The target is an SMI1/KNR4 family protein from Bacillales, possibly just one domain of it. The binding site spans strands bearing K12 to Y15, K39, Q41, I47 and Y62, among others, and loops bearing E35, D36, F67 and W69.

Target sequence: MIFEKISFYPGKITYEDFDIDINKPLDFEDDGLKEDMFKVQYPDNFILDIGWYSGVNKFNIYIIKDFDWDNPIKKTECDLVDLYSKTETYAVYIRDLLSN

The binder is a nanobody, numbered sequentially along its chain rather than by an antibody convention.

Starting sequence: EVQLVESGGGLVQPGGSLRLSCAASGRDFRIEERGWFRQAPGKGRELVASIDWYGDVTYYPDSVEGRFTISRDNAKRMVYLQMNSLRAEDTAVYYCAAAVRRRGRPPTAYWGQGTQVTVSS

All structures and binding effects here are model predictions, and experiments might show something different. Each design is made from, and compared with, the best one so far, called the template. Replacements are always in the binder.

## Design 1: R105V and P106D

With R105V and P106D in CDR3, computed binding goes down. In the template, R105 only grazes the target, while P106 rests against target Y62 and W69. The variant has no reliable pose, so its contacts are unknown, but a charged aspartate is plausibly a poor partner for those aromatic rings.

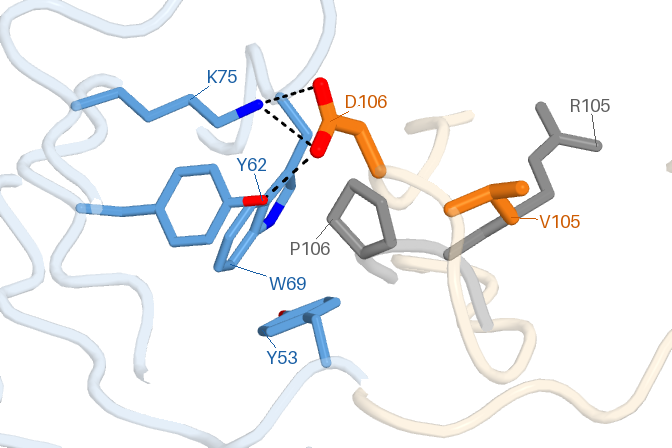
R105V and P106D near target Y53, Y62 and W69, with old side chains in gray, new ones in orange and target residues in blue. These views use one predicted model apiece and draw its polar contacts as dashes; the description keeps to bonds found in a majority of the models.

## Design 2: R101F and P107I

The CDR3 replacements R101F and P107I send computed binding sharply down. R101 forms a salt bridge with target D49, and P107 lies against target W69. The variant cannot be placed with confidence. Phenylalanine cannot pair with an acid, and removing a proline may loosen the loop, so either change could be costly.

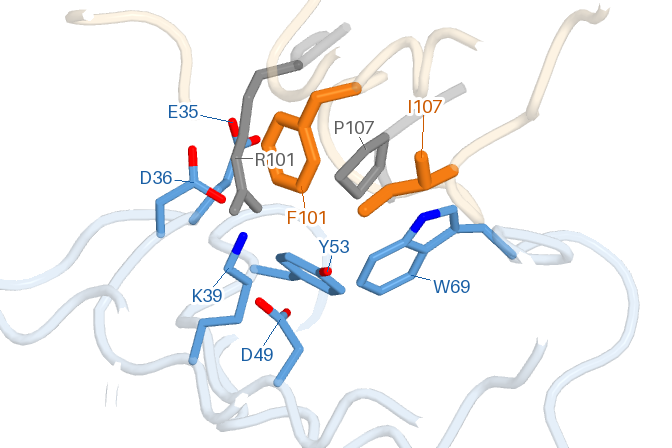
R101F and P107I with target E35, D49 and W69.

## Design 3: A99E and G104L

Computed binding falls with A99E and G104L, also in CDR3. A99 touches target F67, and the backbone of G104 hydrogen-bonds to target E35. Again no dependable pose emerges. Glutamate would bring charge to a greasy surface, and leucine may disallow a backbone shape open to glycine.

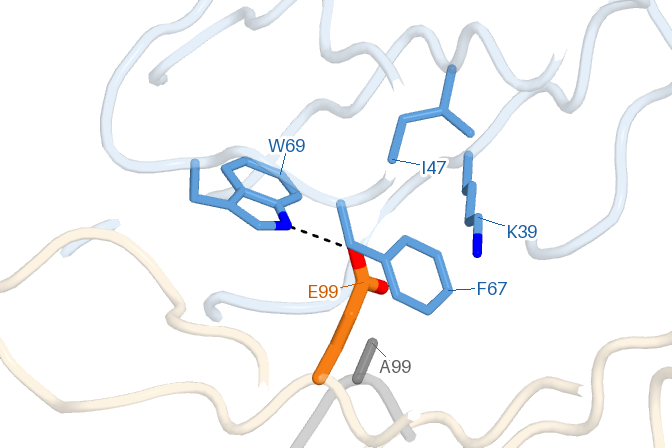
A99E with target I47, F67 and W69.

## Design 4: E33Y and W53S

Pairing E33Y in CDR1 with W53S in CDR2 raises computed binding. E33 makes a salt bridge with target K39, whereas Y33 hydrogen-bonds to target T14 and packs against K39, I47, F67 and W69. Binder E32 takes over the salt bridge, and binder A99 gains contact with target W69.

Tyrosine offers a broad nonpolar ring with a polar tip, which seems to suit this mixed surface. Neither residue at binder position 53 makes steady contact, though an indirect effect remains possible. Both replacements enter the template.

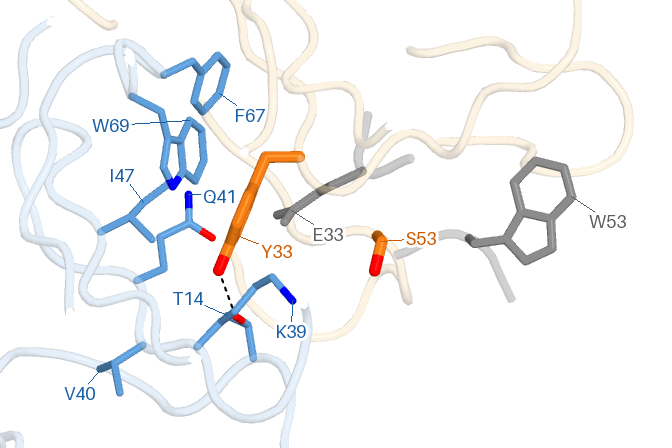
E33Y and W53S with target T14, K39, I47, F67 and W69.

## Design 5: Y59F and P106Y

Y59F in CDR2 and P106Y in CDR3 together lower computed binding. Y59 lies against target Q41 and P43, and F59 against K12, Q41 and Y42. Y106 keeps the proline's contacts with target Y62 and W69 and adds packing and a hydrogen bond with D70. These contacts do not explain the decline, and the template stays as it is.

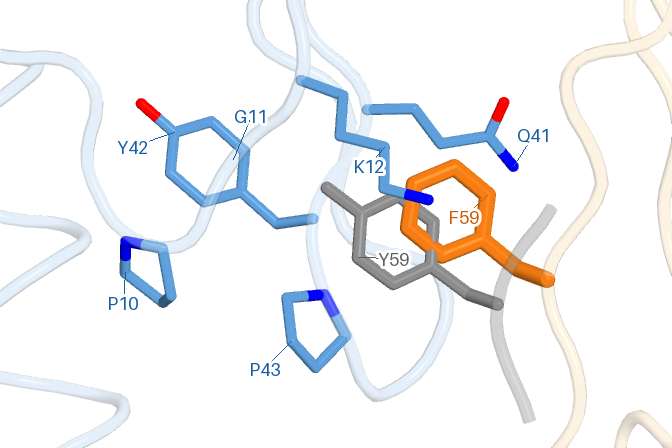
Y59F with target K12, Q41, Y42 and P43.

## Design 6: G55K, Y59F and A99V

Computed binding goes up when G55K and Y59F in CDR2 accompany A99V in CDR3. K55 just brushes target I13 and T14, where glycine has no steady contact. F59 keeps target Q41 and P43 and adds K12 and Y42. V99 meets target F67 and W69 as alanine does, perhaps filling the space better.

Since Y59F also appears in design 5, which goes the other way, its own share is unclear. All three replacements are carried forward.

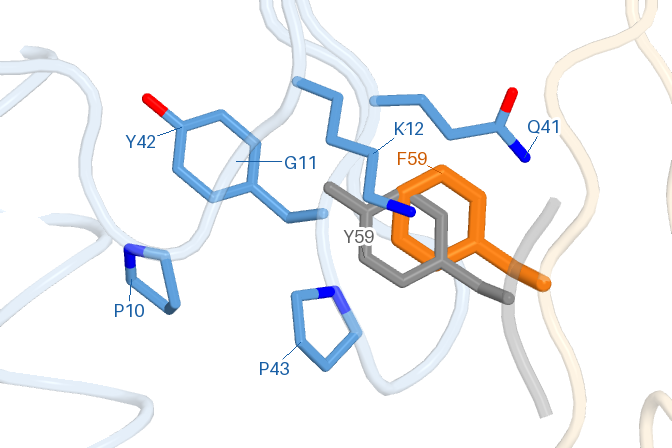
Y59F beside target K12, Q41, Y42 and P43.

## Design 7: Y33A and A109Y

Y33A in CDR1 with A109Y in CDR3 brings a large drop in computed binding. Of the tyrosine's partners, target K39, I47, F67 and W69, A33 retains only F67. Y109 packs against target F67 and hydrogen-bonds to D68, where alanine hardly touches the surface. Elsewhere, binder P106 loses target W69. The likely reading is that new contacts cannot make up for the missing ring at position 33.

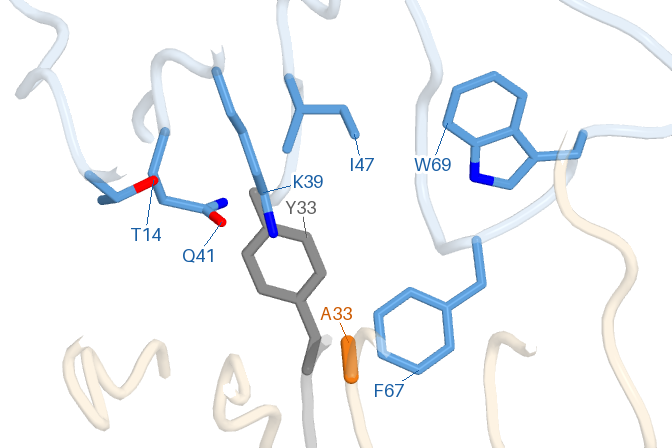
Y33A with target K39, I47, F67 and W69.

## Design 8: Y54I, R105P and P106V

Combining Y54I in CDR2 with R105P and P106V in CDR3 reduces computed binding. I54 still meets target Y15, V106 still meets target Y62 and W69, and P105 settles against target Y53, which the arginine only skims. Binder R101, however, loses a hydrogen bond to target Y53. Shifting the proline may reshape the loop, but the contacts single out no cause.

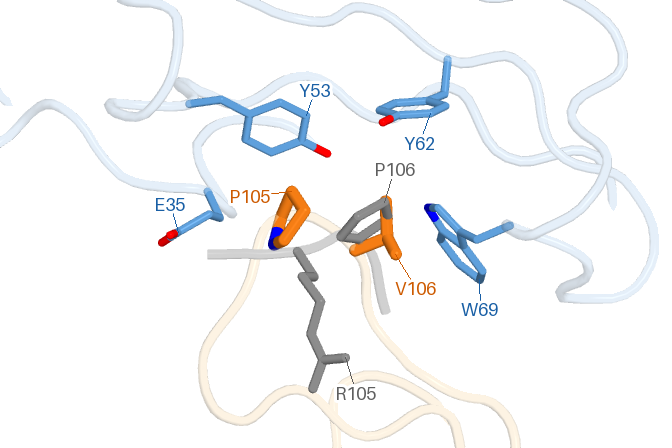
R105P and P106V with target E35, Y53, Y62 and W69.

## Design 9: D52S and P106Y

With D52S in CDR2 and P106Y in CDR3, computed binding climbs steeply. S52 sits against target T14 as the aspartate does, and binder Y33 now packs there too. Y106 keeps target Y62 and W69 and reaches D70, with a hydrogen bond that proline cannot donate. Binder R101 gives up its hydrogen bond to target Y53.

P106Y makes the same contacts in design 5, where computed binding falls, so context appears to matter. Serine may help by removing a charge that is costly to bury. The pair joins the template.

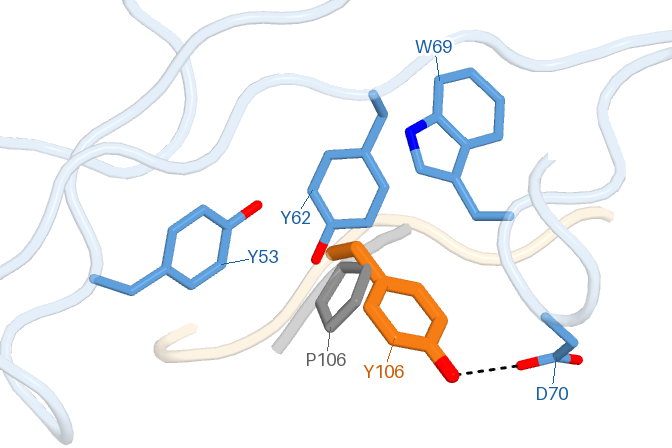
P106Y with target Y53, Y62, W69 and D70.

## Design 10: S52G and R101D

Computed binding goes far down with S52G in CDR2 and R101D in CDR3. Glycine loses the serine's contact with target T14. R101 lies against target E35, albeit near the positive K39, whereas D101 puts negative charge beside target E35 and D36, where repulsion is likely. Hydrogen bonds from binder S50 to target Q41 and from binder Y106 to target D70 also disappear.

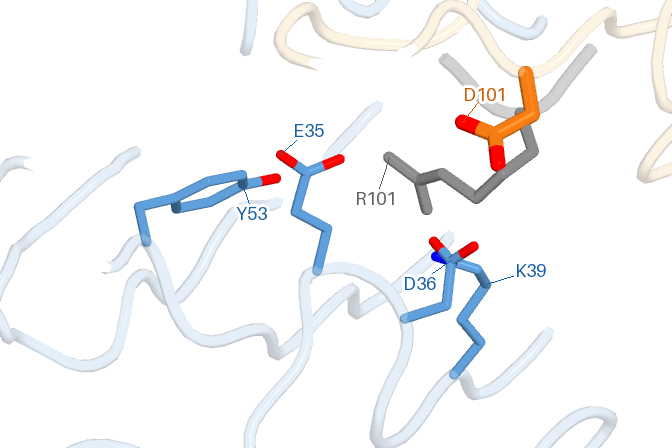
R101D with target E35, D36 and K39.

## Design 11: G35S, S50K and F59Y

G35S in CDR1, with S50K and F59Y in CDR2, cuts computed binding heavily. In the template, G35 is barely in reach of target F67, S50 hydrogen-bonds to target Q41, and F59 covers target K12 and Q41 to P43. The variant's pose is uncertain. An earlier template accommodates Y59, so crowding by the long lysine or the added serine side chain seems the likelier problem.

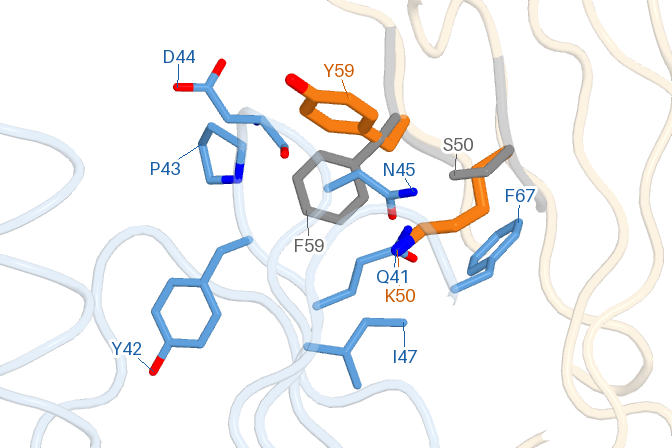
S50K and F59Y, laid onto the template's pose, with target Q41, Y42, P43 and F67.

## Design 12: R30Q, S50T and K55H

R30Q in CDR1 plus S50T and K55H in CDR2 takes computed binding down. Q30 has no steady contact, forfeiting the arginine's salt bridge with target D36. T50 preserves the hydrogen bond to target Q41 and adds contact with F67, while neither K55 nor H55 holds the target steadily. The missing salt bridge is a plausible cause, though binder Y106 also loses its packing against target Y62.

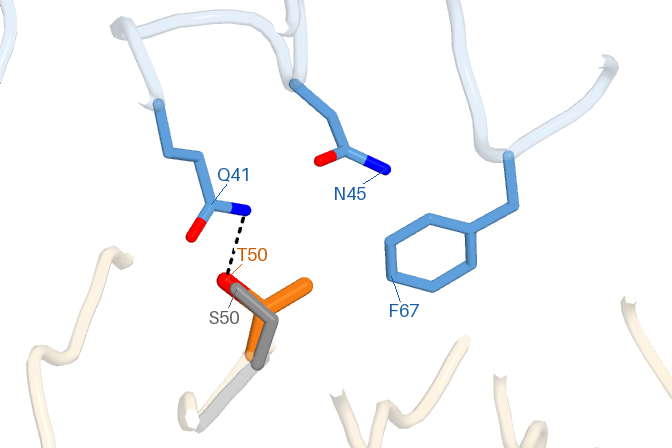
S50T with target Q41, N45 and F67.

## Design 13: E32M and A109Y

A steep fall in computed binding follows E32M in CDR1 and A109Y in CDR3. E32 pairs with target K39 despite lying near the acidic D36, and A109 scarcely touches target F67. No trustworthy pose is found. Methionine cannot keep the salt bridge, but A109Y is also part of the large drop in design 7, so either may be responsible.

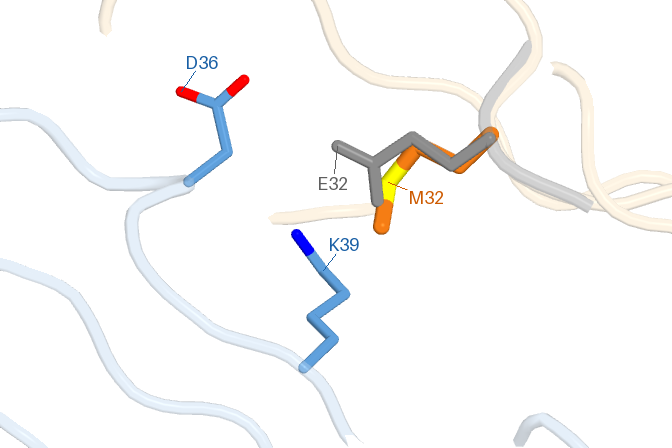
E32M, laid onto the template's pose, with target D36 and K39.

## Design 14: S52F and F59E

The CDR2 pair S52F and F59E pushes computed binding a long way down. F52 extends beyond target T14 to Y15 and K39, while binder Y33 loses its hold on T14 and K39, suggesting that the new ring displaces it. E59 only skirts target Q41 to D44, where phenylalanine packs against K12 and Q41 to P43. A flexible acid is probably a poor substitute for that flat ring.

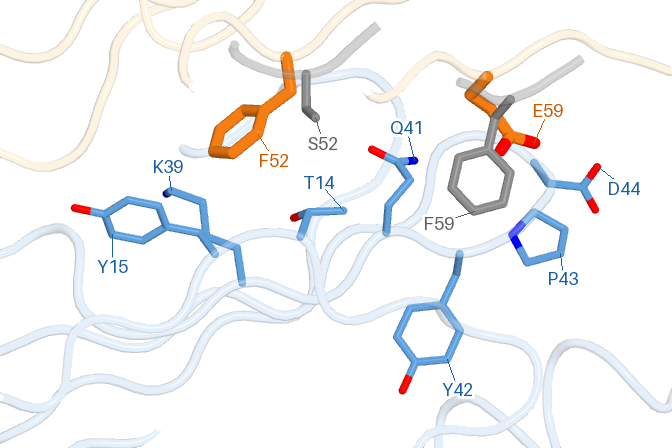
S52F and F59E with target T14, Y15, K39, Q41 and P43.

## Design 15: V99T and Y106V

Computed binding drops greatly with V99T and Y106V in CDR3. Threonine resembles valine in shape but is more polar, and it keeps target F67 while losing W69. V106 holds target Y62 and W69 and adds Y53, but lacks the tyrosine's reach and hydrogen bond to D70. Both losses may contribute.

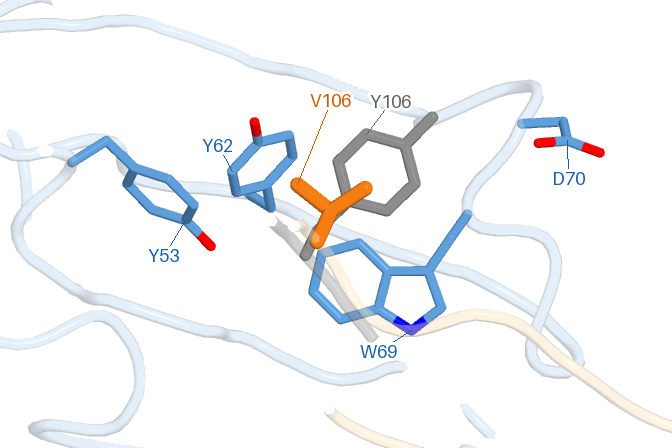
Y106V with target Y53, Y62, W69 and D70.

## Design 16: Y33N, Y54I and V99Y

Y33N in CDR1, Y54I in CDR2 and V99Y in CDR3 leave computed binding much lower. In the template, Y33 spans target T14, K39, Q41, I47 and F67, Y54 meets target Y15, and V99 meets target F67 and W69. The variant has no convincing pose. Asparagine probably cannot cover the tyrosine's surface, and Y99 may be too bulky for the valine's place.

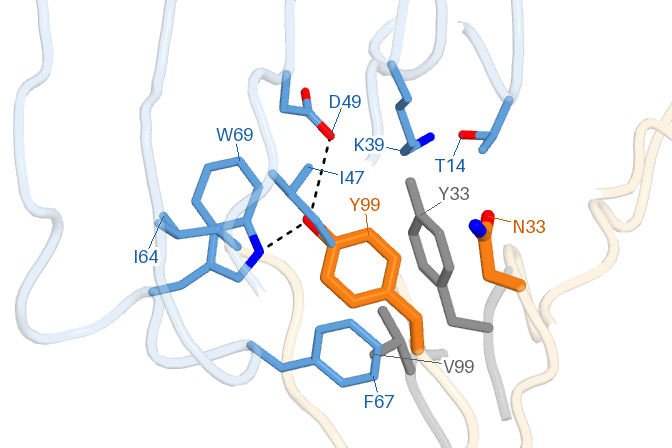
Y33N and V99Y with target T14, K39, I47, F67 and W69.

## The final design

Design 9 is the best overall, carrying E33Y, D52S, W53S, G55K, Y59F, A99V and P106Y. Its computed binding is far above that of the starting nanobody, and its interface is predicted with confidence.

Final sequence: EVQLVESGGGLVQPGGSLRLSCAASGRDFRIEYRGWFRQAPGKGRELVASISSYKDVTFYPDSVEGRFTISRDNAKRMVYLQMNSLRAEDTAVYYCAAVVRRRGRYPTAYWGQGTQVTVSS

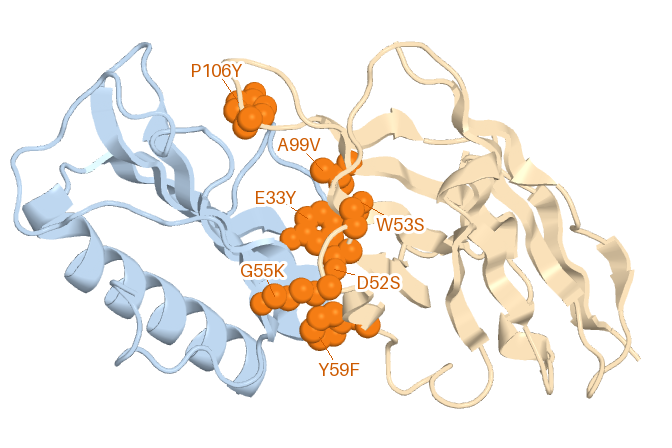
The whole final complex, with the target in pale blue, the binder in pale orange and side chains that differ from the start as orange spheres.

## What this target wants

Every design changes several residues at once, so preferences at single positions are inferences. The predictions favor nonpolar cover for target F67 and W69, supplied by binder F37, A97, V99 and P107. They also favor aromatic rings at three binder positions: tyrosine at 33, spanning target T14 to F67 across the strands; phenylalanine at 59, against target K12 and Q41 to P43; and, in the right context, tyrosine at 106, reaching target Y62, W69 and D70.

Around these, they favor small polar residues at binder positions 50 and 52, beside target Q41 and T14, and glycine at 104, whose backbone bonds to target E35. Charges are best kept complementary, with binder R30 facing target D36, binder E32 facing target K39, and binder R101 beside target E35.

The predictions argue against shrinking position 33, adding bulk at 52 or 109, and placing acids at 59, 99, 101 or 106. Extra contacts alone are a weak guide, since several designs gain them while computed binding goes down.